An arginine on a short helix stood at one edge of the site, apart from the strands and glycine-rich tail that made up much of the rest. It belonged to our target, ThiS, a sulfur carrier protein from Gammaproteobacteria.

The target sequence: MQIILNGSPREIADGMRVSELVEYLELLGQRFAIEINAELIPRSRFAEHRLAPGDKVEIIQAVGGG

The starting antibody Fv: VH: EVKLEESGGGLVQPGGSMKLSCVASGIDFKVKAISWVRQSPEKGLEWVAEILGEVMNYATHYAASVKGRFTISRDDSKSSVYLQMNNLRPEDTGIYYCTTRYSSKDKKAYWGQGTSLTVSS VL: DIVLTQSPASLAVSLGQRATISCRASESVLDDGENFMNWFQQRPGQPPKLLIYAGSNLASGVPARFSGSGSGTDFSLNIHPMEEDDTAMYFCQQTFSNPITFGGGTKLEIK

Computed backbone of the complex, before any changes:
Amino acid sequence: MQIILNGSPREIADGMRVSELVEYLELLGQRFAIEINAELIPRSRFAEHRLAPGDKVEIIQAVGGG
Amino acid sequence: EVKLEESGGGLVQPGGSMKLSCVASGIDFKVKAISWVRQSPEKGLEWVAEILGEVMNYATHYAASVKGRFTISRDDSKSSVYLQMNNLRPEDTGIYYCTTRYSSKDKKAYWGQGTSLTVSS
Amino acid sequence: DIVLTQSPASLAVSLGQRATISCRASESVLDDGENFMNWFQQRPGQPPKLLIYAGSNLASGVPARFSGSGSGTDFSLNIHPMEEDDTAMYFCQQTFSNPITFGGGTKLEIK
């Protein structure tokens, strides 16, 4: 299925969970925020939230000054 | 087997330039965020710069002490990351490591053996 | 910047005993139930090696005699029982915010 990931179309497995996407992108161990269709998804919901075709996924890595 | 190999270090005078390279094997390189971390007796371990993977649009971040002087870049076709260091100072002296983030798939973070940089008159 | 203060700076422990190393962060590194704190071991002449991630989780291939505990600002690394191969420098690292920072290190050796 296709989603829009950080502004670009991307093919992913059907019914992929947010937790699986995060592991695939190797974001564990870093602080980040993930929004799906403009809704913030807390870490506690990563394992249960399934992505759907056409979802707009924005991943924002938290960064300090610099 | 995952392997990171740094190269390009050496002796350089203050104000000089140096380019470090890191070549990776055994990983899916385009997904990886790669960082440079340096180590000196005076400052210990110090994060220097990072470059994120393709999905994060290869975003870069720098320590304040090197911003404007150092440039991190990558070439995924060569599984390589580079650190261009300009206007070097004695306090940039140290061992430079390229590193990966913790990967839950491998339950590891990878570090190279390091390349030595000495900035001295 | 988040400052990580390790104590002690140096520690000598008899074989078979417990070594405890502390790391205190100047700000909490807890976000959404996860602690963004890691522990590294560095043996002489080697690069750092990840021991503990997210405060308490063992990295691959790390013996169970290593454990991490704590949350927020106060973290500990425990080694029990102490073995000869554990002589090394130990560093905590926070990944909560950039710049990523490390503790000053603790030298651990056999008494």
């Amino acid at each position: 299925m296709q989603i829009i990931l950080n502004g670009s179309p991307r093919e992913i497995a059907d019914g992929m969970r947010v937790s699986e996407l995060v592991e695939y992108l190797e974001l564990l161990g870093q602080r980040f925020a993930i929004e799906i269709n403009a809704e913030l998804i807390p870490r506690s919901r990563f394992a249960e939230h399934r992505l759907a075709p056409g979802d707009k996924v924005e991943i924002i890595q938290a960064v300090g000054g610099g | 087997e995952v392997k990171l190999e740094e190269s390009g270090g050496g002796l350089v005078q203050p104000g000089g330039s140096m380019k470090l390279s890191c070549v990776a094997s055994g990983i899916d390189f385009k997904v990886k965020a790669i960082s440079w971390v340096r180590q000196s007796p005076e400052k210990g371990l110090e994060w220097v710069a990072e470059i994120l993977g393709e999905v994060m649009n290869y975003a870069t971040h720098y320590a304040a002490s090197v911003k404007g002087r150092f440039t991190i870049s990558r070439d995924d076709s060569k599984s390589s990351v580079y650190l261009q260091m300009n206007n070097l100072r004695p306090e940039d002296t140290g061992i430079y490591y390229c590193t990966t983030r913790y990967s839950s798939k491998d339950k590891k973070a990878y570090w190279g053996q390091g390349t030595s940089l000495t900035v001295s008159s | 910047d988040i400052v990580l203060t390790q104590s002690p700076a140096s520690l000598a422990v008899s074989l078979g005993q417990r070594a405890t190393i502390s790391c205190r962060a100047s700000e909490s590194v807890l976000d959404d139930g996860e602690n963004f704190m890691n522990w590294f071991q560095q043996r002489p002449g080697q690069p750092p090696k990840l021991l503990i991630y997210a405060g308490s989780n063992l990295a691959s291939g790390v013996p169970a005699r290593f454990s991490g505990s704590g949350s927020g600002t106060d973290f500990s690394l425990n080694i029990h029982p102490m073995e000869e191969d554990d002589t090394a420098m130990y560093f905590c690292q926070q990944t909560f915010s950039n710049p990523i920072t490390f503790g000053g290190g603790t030298k651990l050796e056999i008494k």

Every structure and every outcome here came from a prediction model, with nothing measured at the bench. Numbering runs sequentially along each chain. Residues marked heavy or light are the antibody's, and the others are the target's, including that arginine, Arg43.

We began with light D31F/F96Y. Light Asp31 and light Phe96 both rested against Arg31, and the latter also bonded to it through its backbone. Computed binding stayed about level. Both new rings lay against Arg31 and the backbone bond survived, which suggested some tolerance here. The starting antibody remained the parent sequence, the best so far and the basis for the next change.

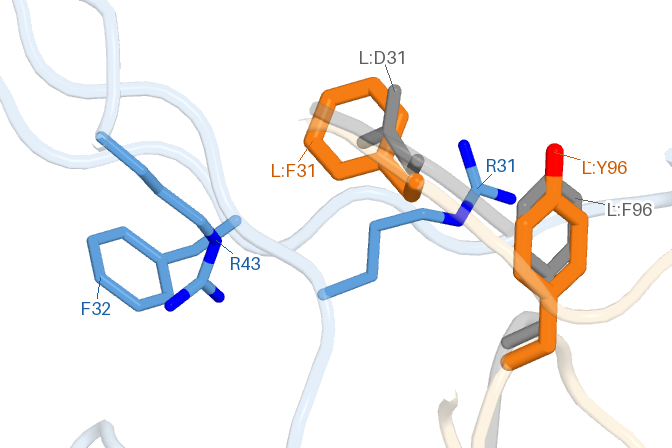
Light D31F/F96Y near Arg31, Phe32 and Arg43, with old side chains in gray, new ones in orange and target residues in blue. Throughout, dashed lines are the polar contacts of just the one model drawn; the discussion ignores those that don't recur across predictions.

The next design was light T95V/I100W. Light Thr95 hydrogen-bonded to the backbone of Gly29, while light Ile100 only grazed Gln30. Predicted affinity decreased. Valine, lacking a hydroxyl, merely brushed that loop, and tryptophan settled against Gln30. Either the missing bond or the added bulk could have been responsible.

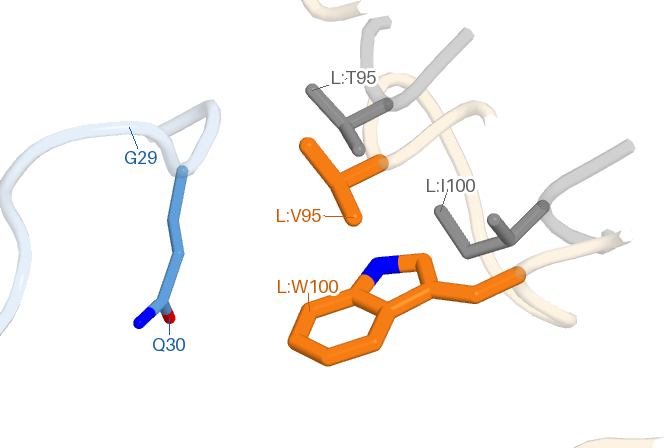
Light T95V/I100W beside Gly29 and Gln30.

Heavy L52R replaced a leucine that leaned on Gln61. This design was predicted to bind more weakly. The arginine bonded to Gln30 instead, while heavy Arg101 lost its bond to Gln61 and light Asn98 left Val63. A long, charged side chain apparently disturbed more than its new bond repaid.

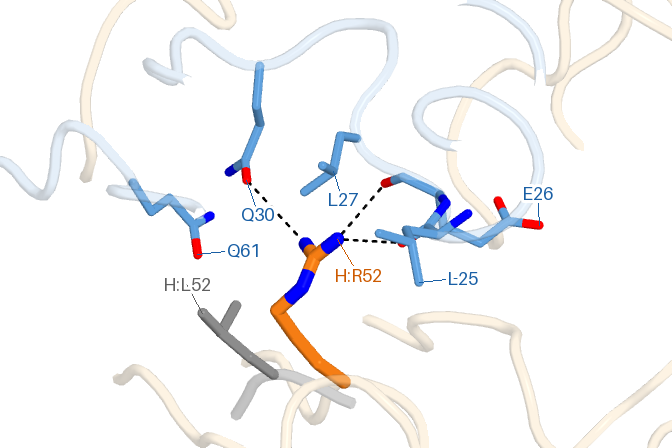
Heavy L52R with Leu25, Glu26, Leu27, Gln30 and Gln61.

Then came heavy V31H with light E34Q. The valine lay against Leu25 and Glu26, and the glutamate formed a salt bridge with Arg43. Computed binding went up, and this became the parent sequence. Histidine kept the valine's partners. Glutamine, which can both donate and accept hydrogen bonds, lay along Arg43 and bonded to it and to the backbone of Leu28. Heavy Arg101 gave up its bond to Gln61 and took over the Gly29 backbone from light Thr95. That rearranged network may have helped, though neither change was tested alone.

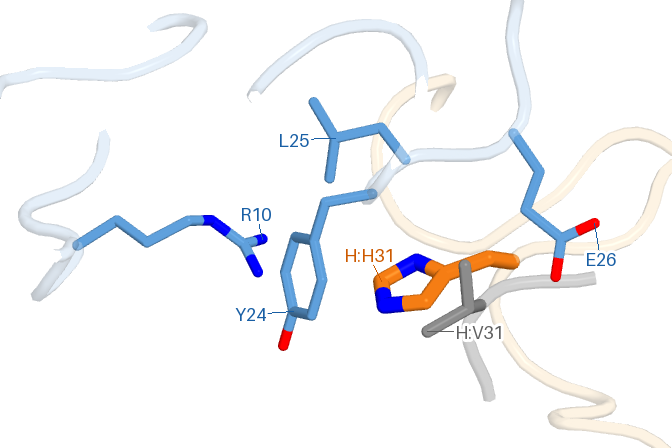
Heavy V31H among Arg10, Tyr24, Leu25 and Glu26.

Light L30D changed a leucine with no lasting hold on the target. By the model, the design was less likely to bind. The aspartate found no partner either, but its neighbors, light Asp31 and light Asp32, lost their backbone bonds to Arg43. Perhaps the leucine had supported the loop's shape, or another negative charge strained it.

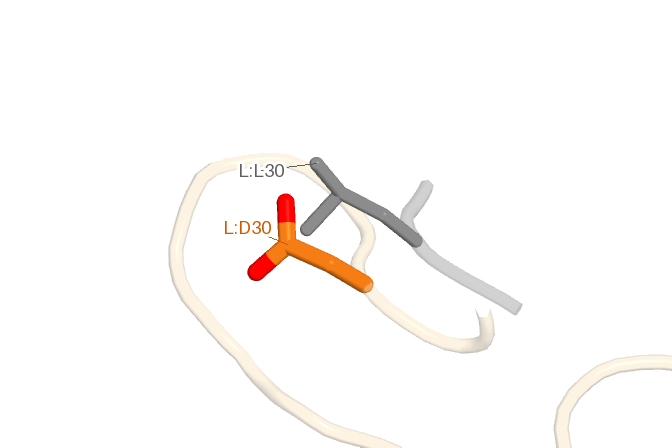
Light L30D, with no target residue near enough to draw.

Light D32E lengthened an aspartate that nestled against Pro42 and Arg43, holding the arginine through a salt bridge and hydrogen bonds involving both backbones. Predicted affinity decreased. Glutamate kept the packing and the bond to the target's backbone, but lost the salt bridge and the bond from its own backbone. The charge was unchanged, so length was the likely problem.

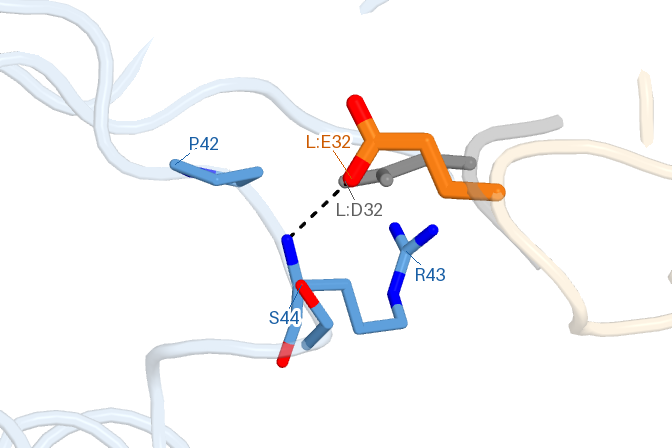
Light D32E beside Pro42, Arg43 and Ser44.

Light D32G removed that same side chain from Pro42 and Arg43 altogether. Computed binding went down. Glycine scarcely reached Arg43, and light Asp31 and light Gln34 each lost a contact with it. Taken with the glutamate result, this suggested that aspartate's particular reach helped seat the whole loop.

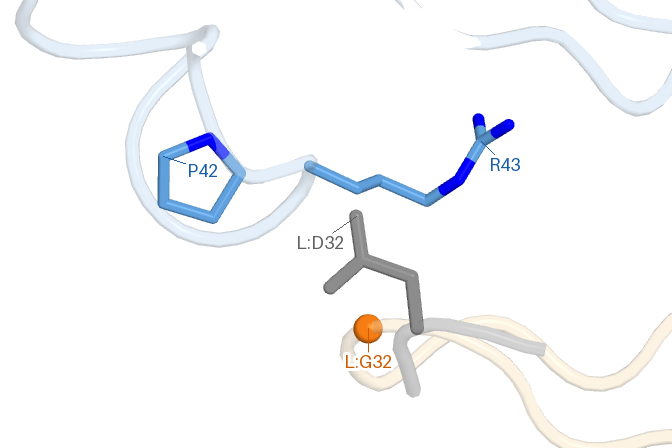
Light D32G beside Pro42 and Arg43.

Next door, light D31E altered an aspartate that touched Arg31 and bonded through its backbone to Arg43. The design was predicted to bind more weakly. Glutamate gained a salt bridge to Arg31, but the Arg43 bond disappeared and heavy Arg101 let go of Gly29. Since phenylalanine had been tolerated here in an earlier pairing, placement of the loop probably mattered more than charge.

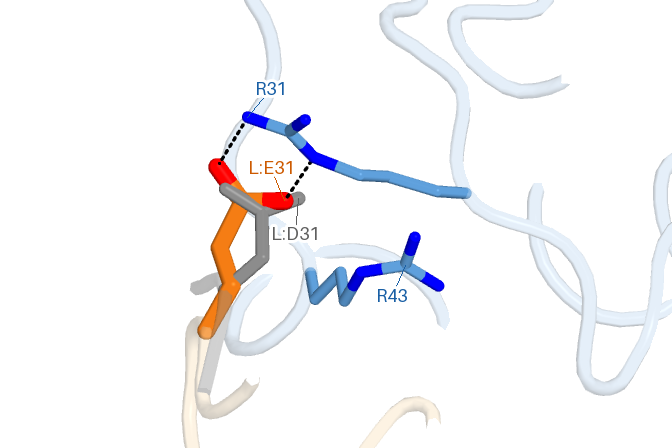
Light D31E with Arg31 and Arg43.

Heavy V55I added a single carbon to a valine that sat against Leu5 and Leu25 and made a backbone bond to Asn6. Predicted affinity decreased sharply. Isoleucine still met both leucines and reached Tyr24, but the antibody shifted on the target. The Asn6 bond went, as did the salt bridge from heavy Glu54 to Arg10. This hydrophobic patch seemed to have no room to spare.

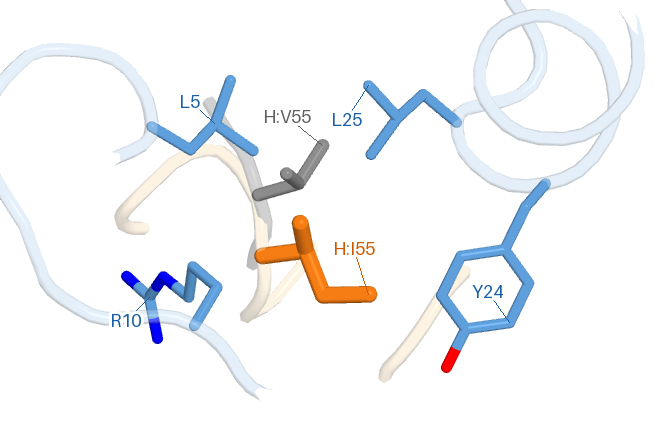
Heavy V55I with Leu5, Arg10, Tyr24 and Leu25, the old binder laid onto the new pose.

We then had heavy L52F with light F96P, replacing the leucine on Gln61 and the phenylalanine whose backbone bonded to Arg31. By the model, this design was far less likely to bind. Both new residues touched the old partners, but the binding position moved and heavy His31 came away from Leu25 and Glu26. The backbone bond to Arg31 also vanished, plausibly because proline has no amide hydrogen and restricts the chain. The larger residue at heavy 52 may have contributed too.

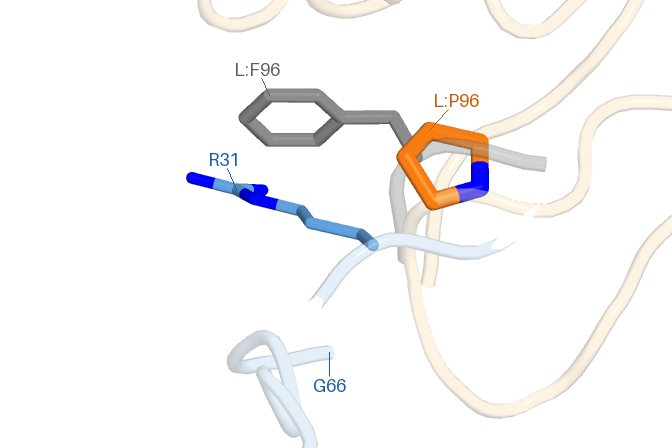
Light F96P near Arg31 and Gly66.

Heavy K32S shortened a lysine that lay against Glu26 and formed a salt bridge with it. The design was predicted to bind more tightly, and it became the parent sequence. Serine hardly touched Glu26, but heavy His31 now met Tyr24 and bonded to its backbone, while heavy Ser104 reached Glu23. Removing the long side chain may have let these loops settle against the helix, which would have been worth more than the salt bridge.

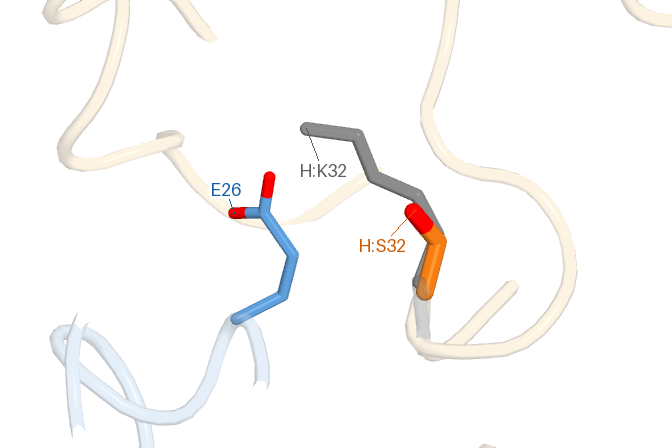
Heavy K32S beside Glu26.

Light L30D came up again in this new parent sequence, where the leucine still had no regular target partner. Computed binding went down. The aspartate again made no stable contact, and light Asp32 lost both Pro42 and its backbone bond to Arg43. The repetition strengthened the case for an indirect effect on the loop.

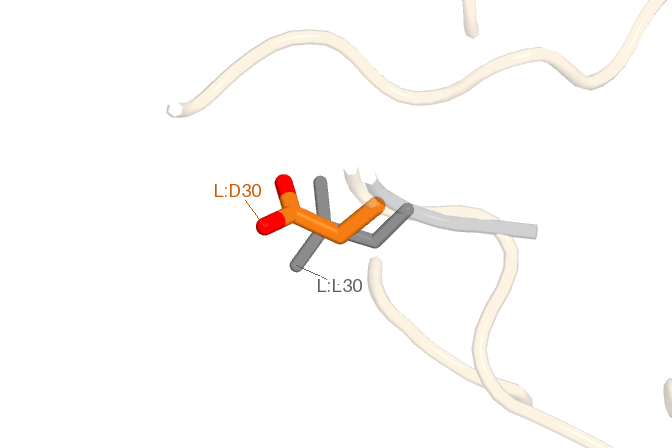
Light L30D in the newer parent sequence, with no target residue within drawing range.

Heavy H31Q was paired with light F36Y. The histidine bonded to the backbone of Tyr24 and lay across Tyr24, Leu25 and Glu26, while the phenylalanine rested on Arg31. Predicted affinity decreased. Tyrosine added a hydrogen bond to Arg43, but glutamine lost Tyr24, and the third heavy loop lost its bonds to the backbone of Leu28 and Gly29. Those losses probably outweighed the gain, whichever change caused them.

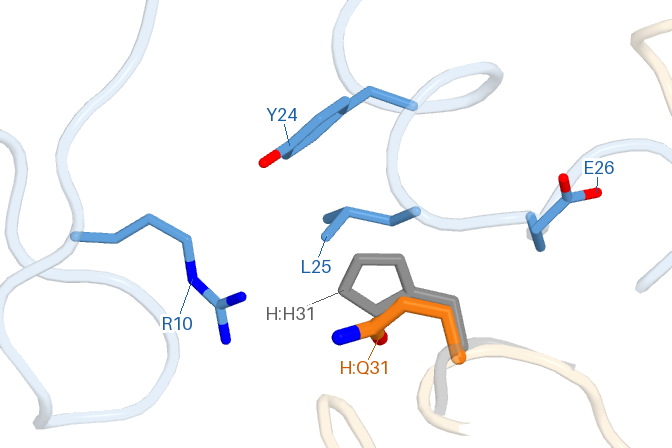
Heavy H31Q among Arg10, Tyr24, Leu25 and Glu26.

Heavy M56E with light F96W changed the methionine lying on Ile59 and Gln61 and the phenylalanine on Arg31. Computed binding went down steeply. The model could not place the antibody with confidence, leaving no reliable contacts to interpret. A carboxylate against hydrophobic Ile59 would be costly, though the bulkier tryptophan could not be ruled out.

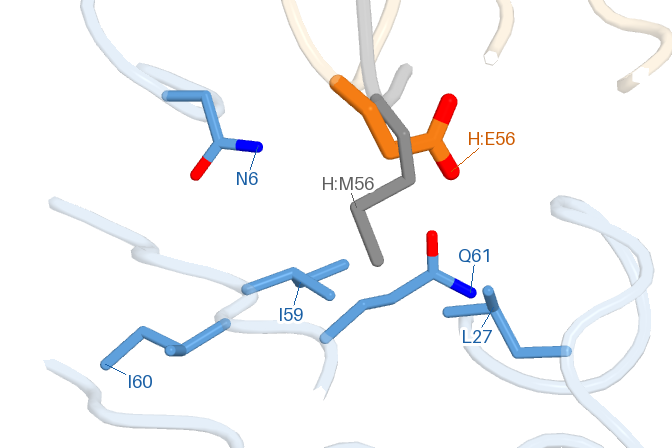
Heavy M56E with Asn6, Leu27, Ile59, Ile60 and Gln61.

Heavy Y102R was combined with light P99V. The tyrosine covered Leu28 and Gly29 and bonded to the Leu28 backbone, whereas the proline had no consistent target contact. Predicted affinity increased, and both changes were kept. Arginine retained only the packing on Leu28, and valine stayed clear of the target. Elsewhere, heavy His31 traded its packing on Tyr24 for a bond to Arg10, heavy Val55 reached Ile59, and heavy Met56 reached Phe32. The benefit looked indirect, and the contacts did not reveal which change produced it.

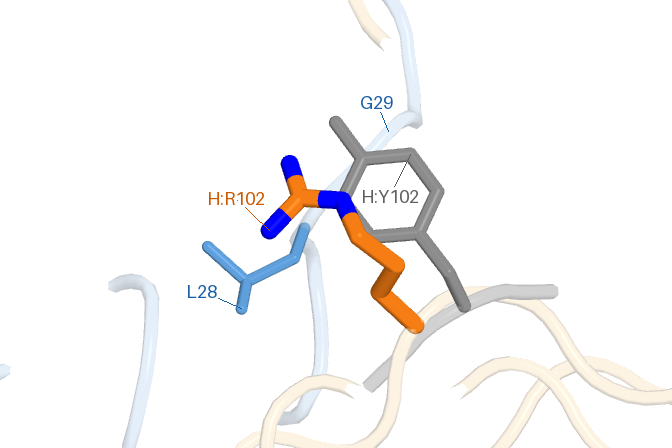
Heavy Y102R beside Leu28 and Gly29.

That design was the best overall, carrying heavy V31H/K32S/Y102R and light E34Q/P99V. It had a confidently modelled interface and was predicted to bind far more tightly than the starting antibody.

Its sequence: VH: EVKLEESGGGLVQPGGSMKLSCVASGIDFKHSAISWVRQSPEKGLEWVAEILGEVMNYATHYAASVKGRFTISRDDSKSSVYLQMNNLRPEDTGIYYCTTRRSSKDKKAYWGQGTSLTVSS VL: DIVLTQSPASLAVSLGQRATISCRASESVLDDGQNFMNWFQQRPGQPPKLLIYAGSNLASGVPARFSGSGSGTDFSLNIHPMEEDDTAMYFCQQTFSNVITFGGGTKLEIK

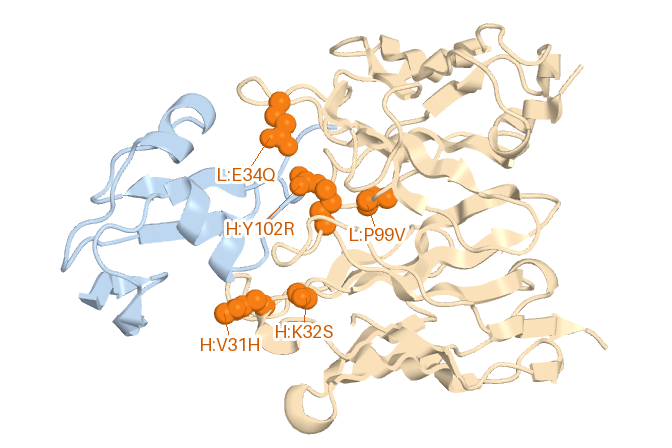
The whole final complex, with the target in pale blue, the binder in pale orange and side chains that differ from the start as orange spheres.

So what did this target want? Around Arg43 and Arg31, the predictions favored short aspartates at light 31 and 32, supported by leucine at light 30, with glutamine at light 34 and phenylalanine or possibly tyrosine at light 96. On the patch formed by Leu25, Ile59 and Gln61, they favored modestly sized hydrophobic residues: heavy Leu52, Val55 and Met56. Along Glu23 to Gly29, they favored histidine at heavy 31 beside a small residue at heavy 32, with heavy Arg101 bonded to the target's backbone and heavy Arg102 over Leu28.

They disfavored extra bulk or charge on the hydrophobic patch, lengthening either aspartate, and changes that cost the backbone bonds to Asn6, Arg31 or Arg43. Above all, the predictions favored close fit over additional salt bridges.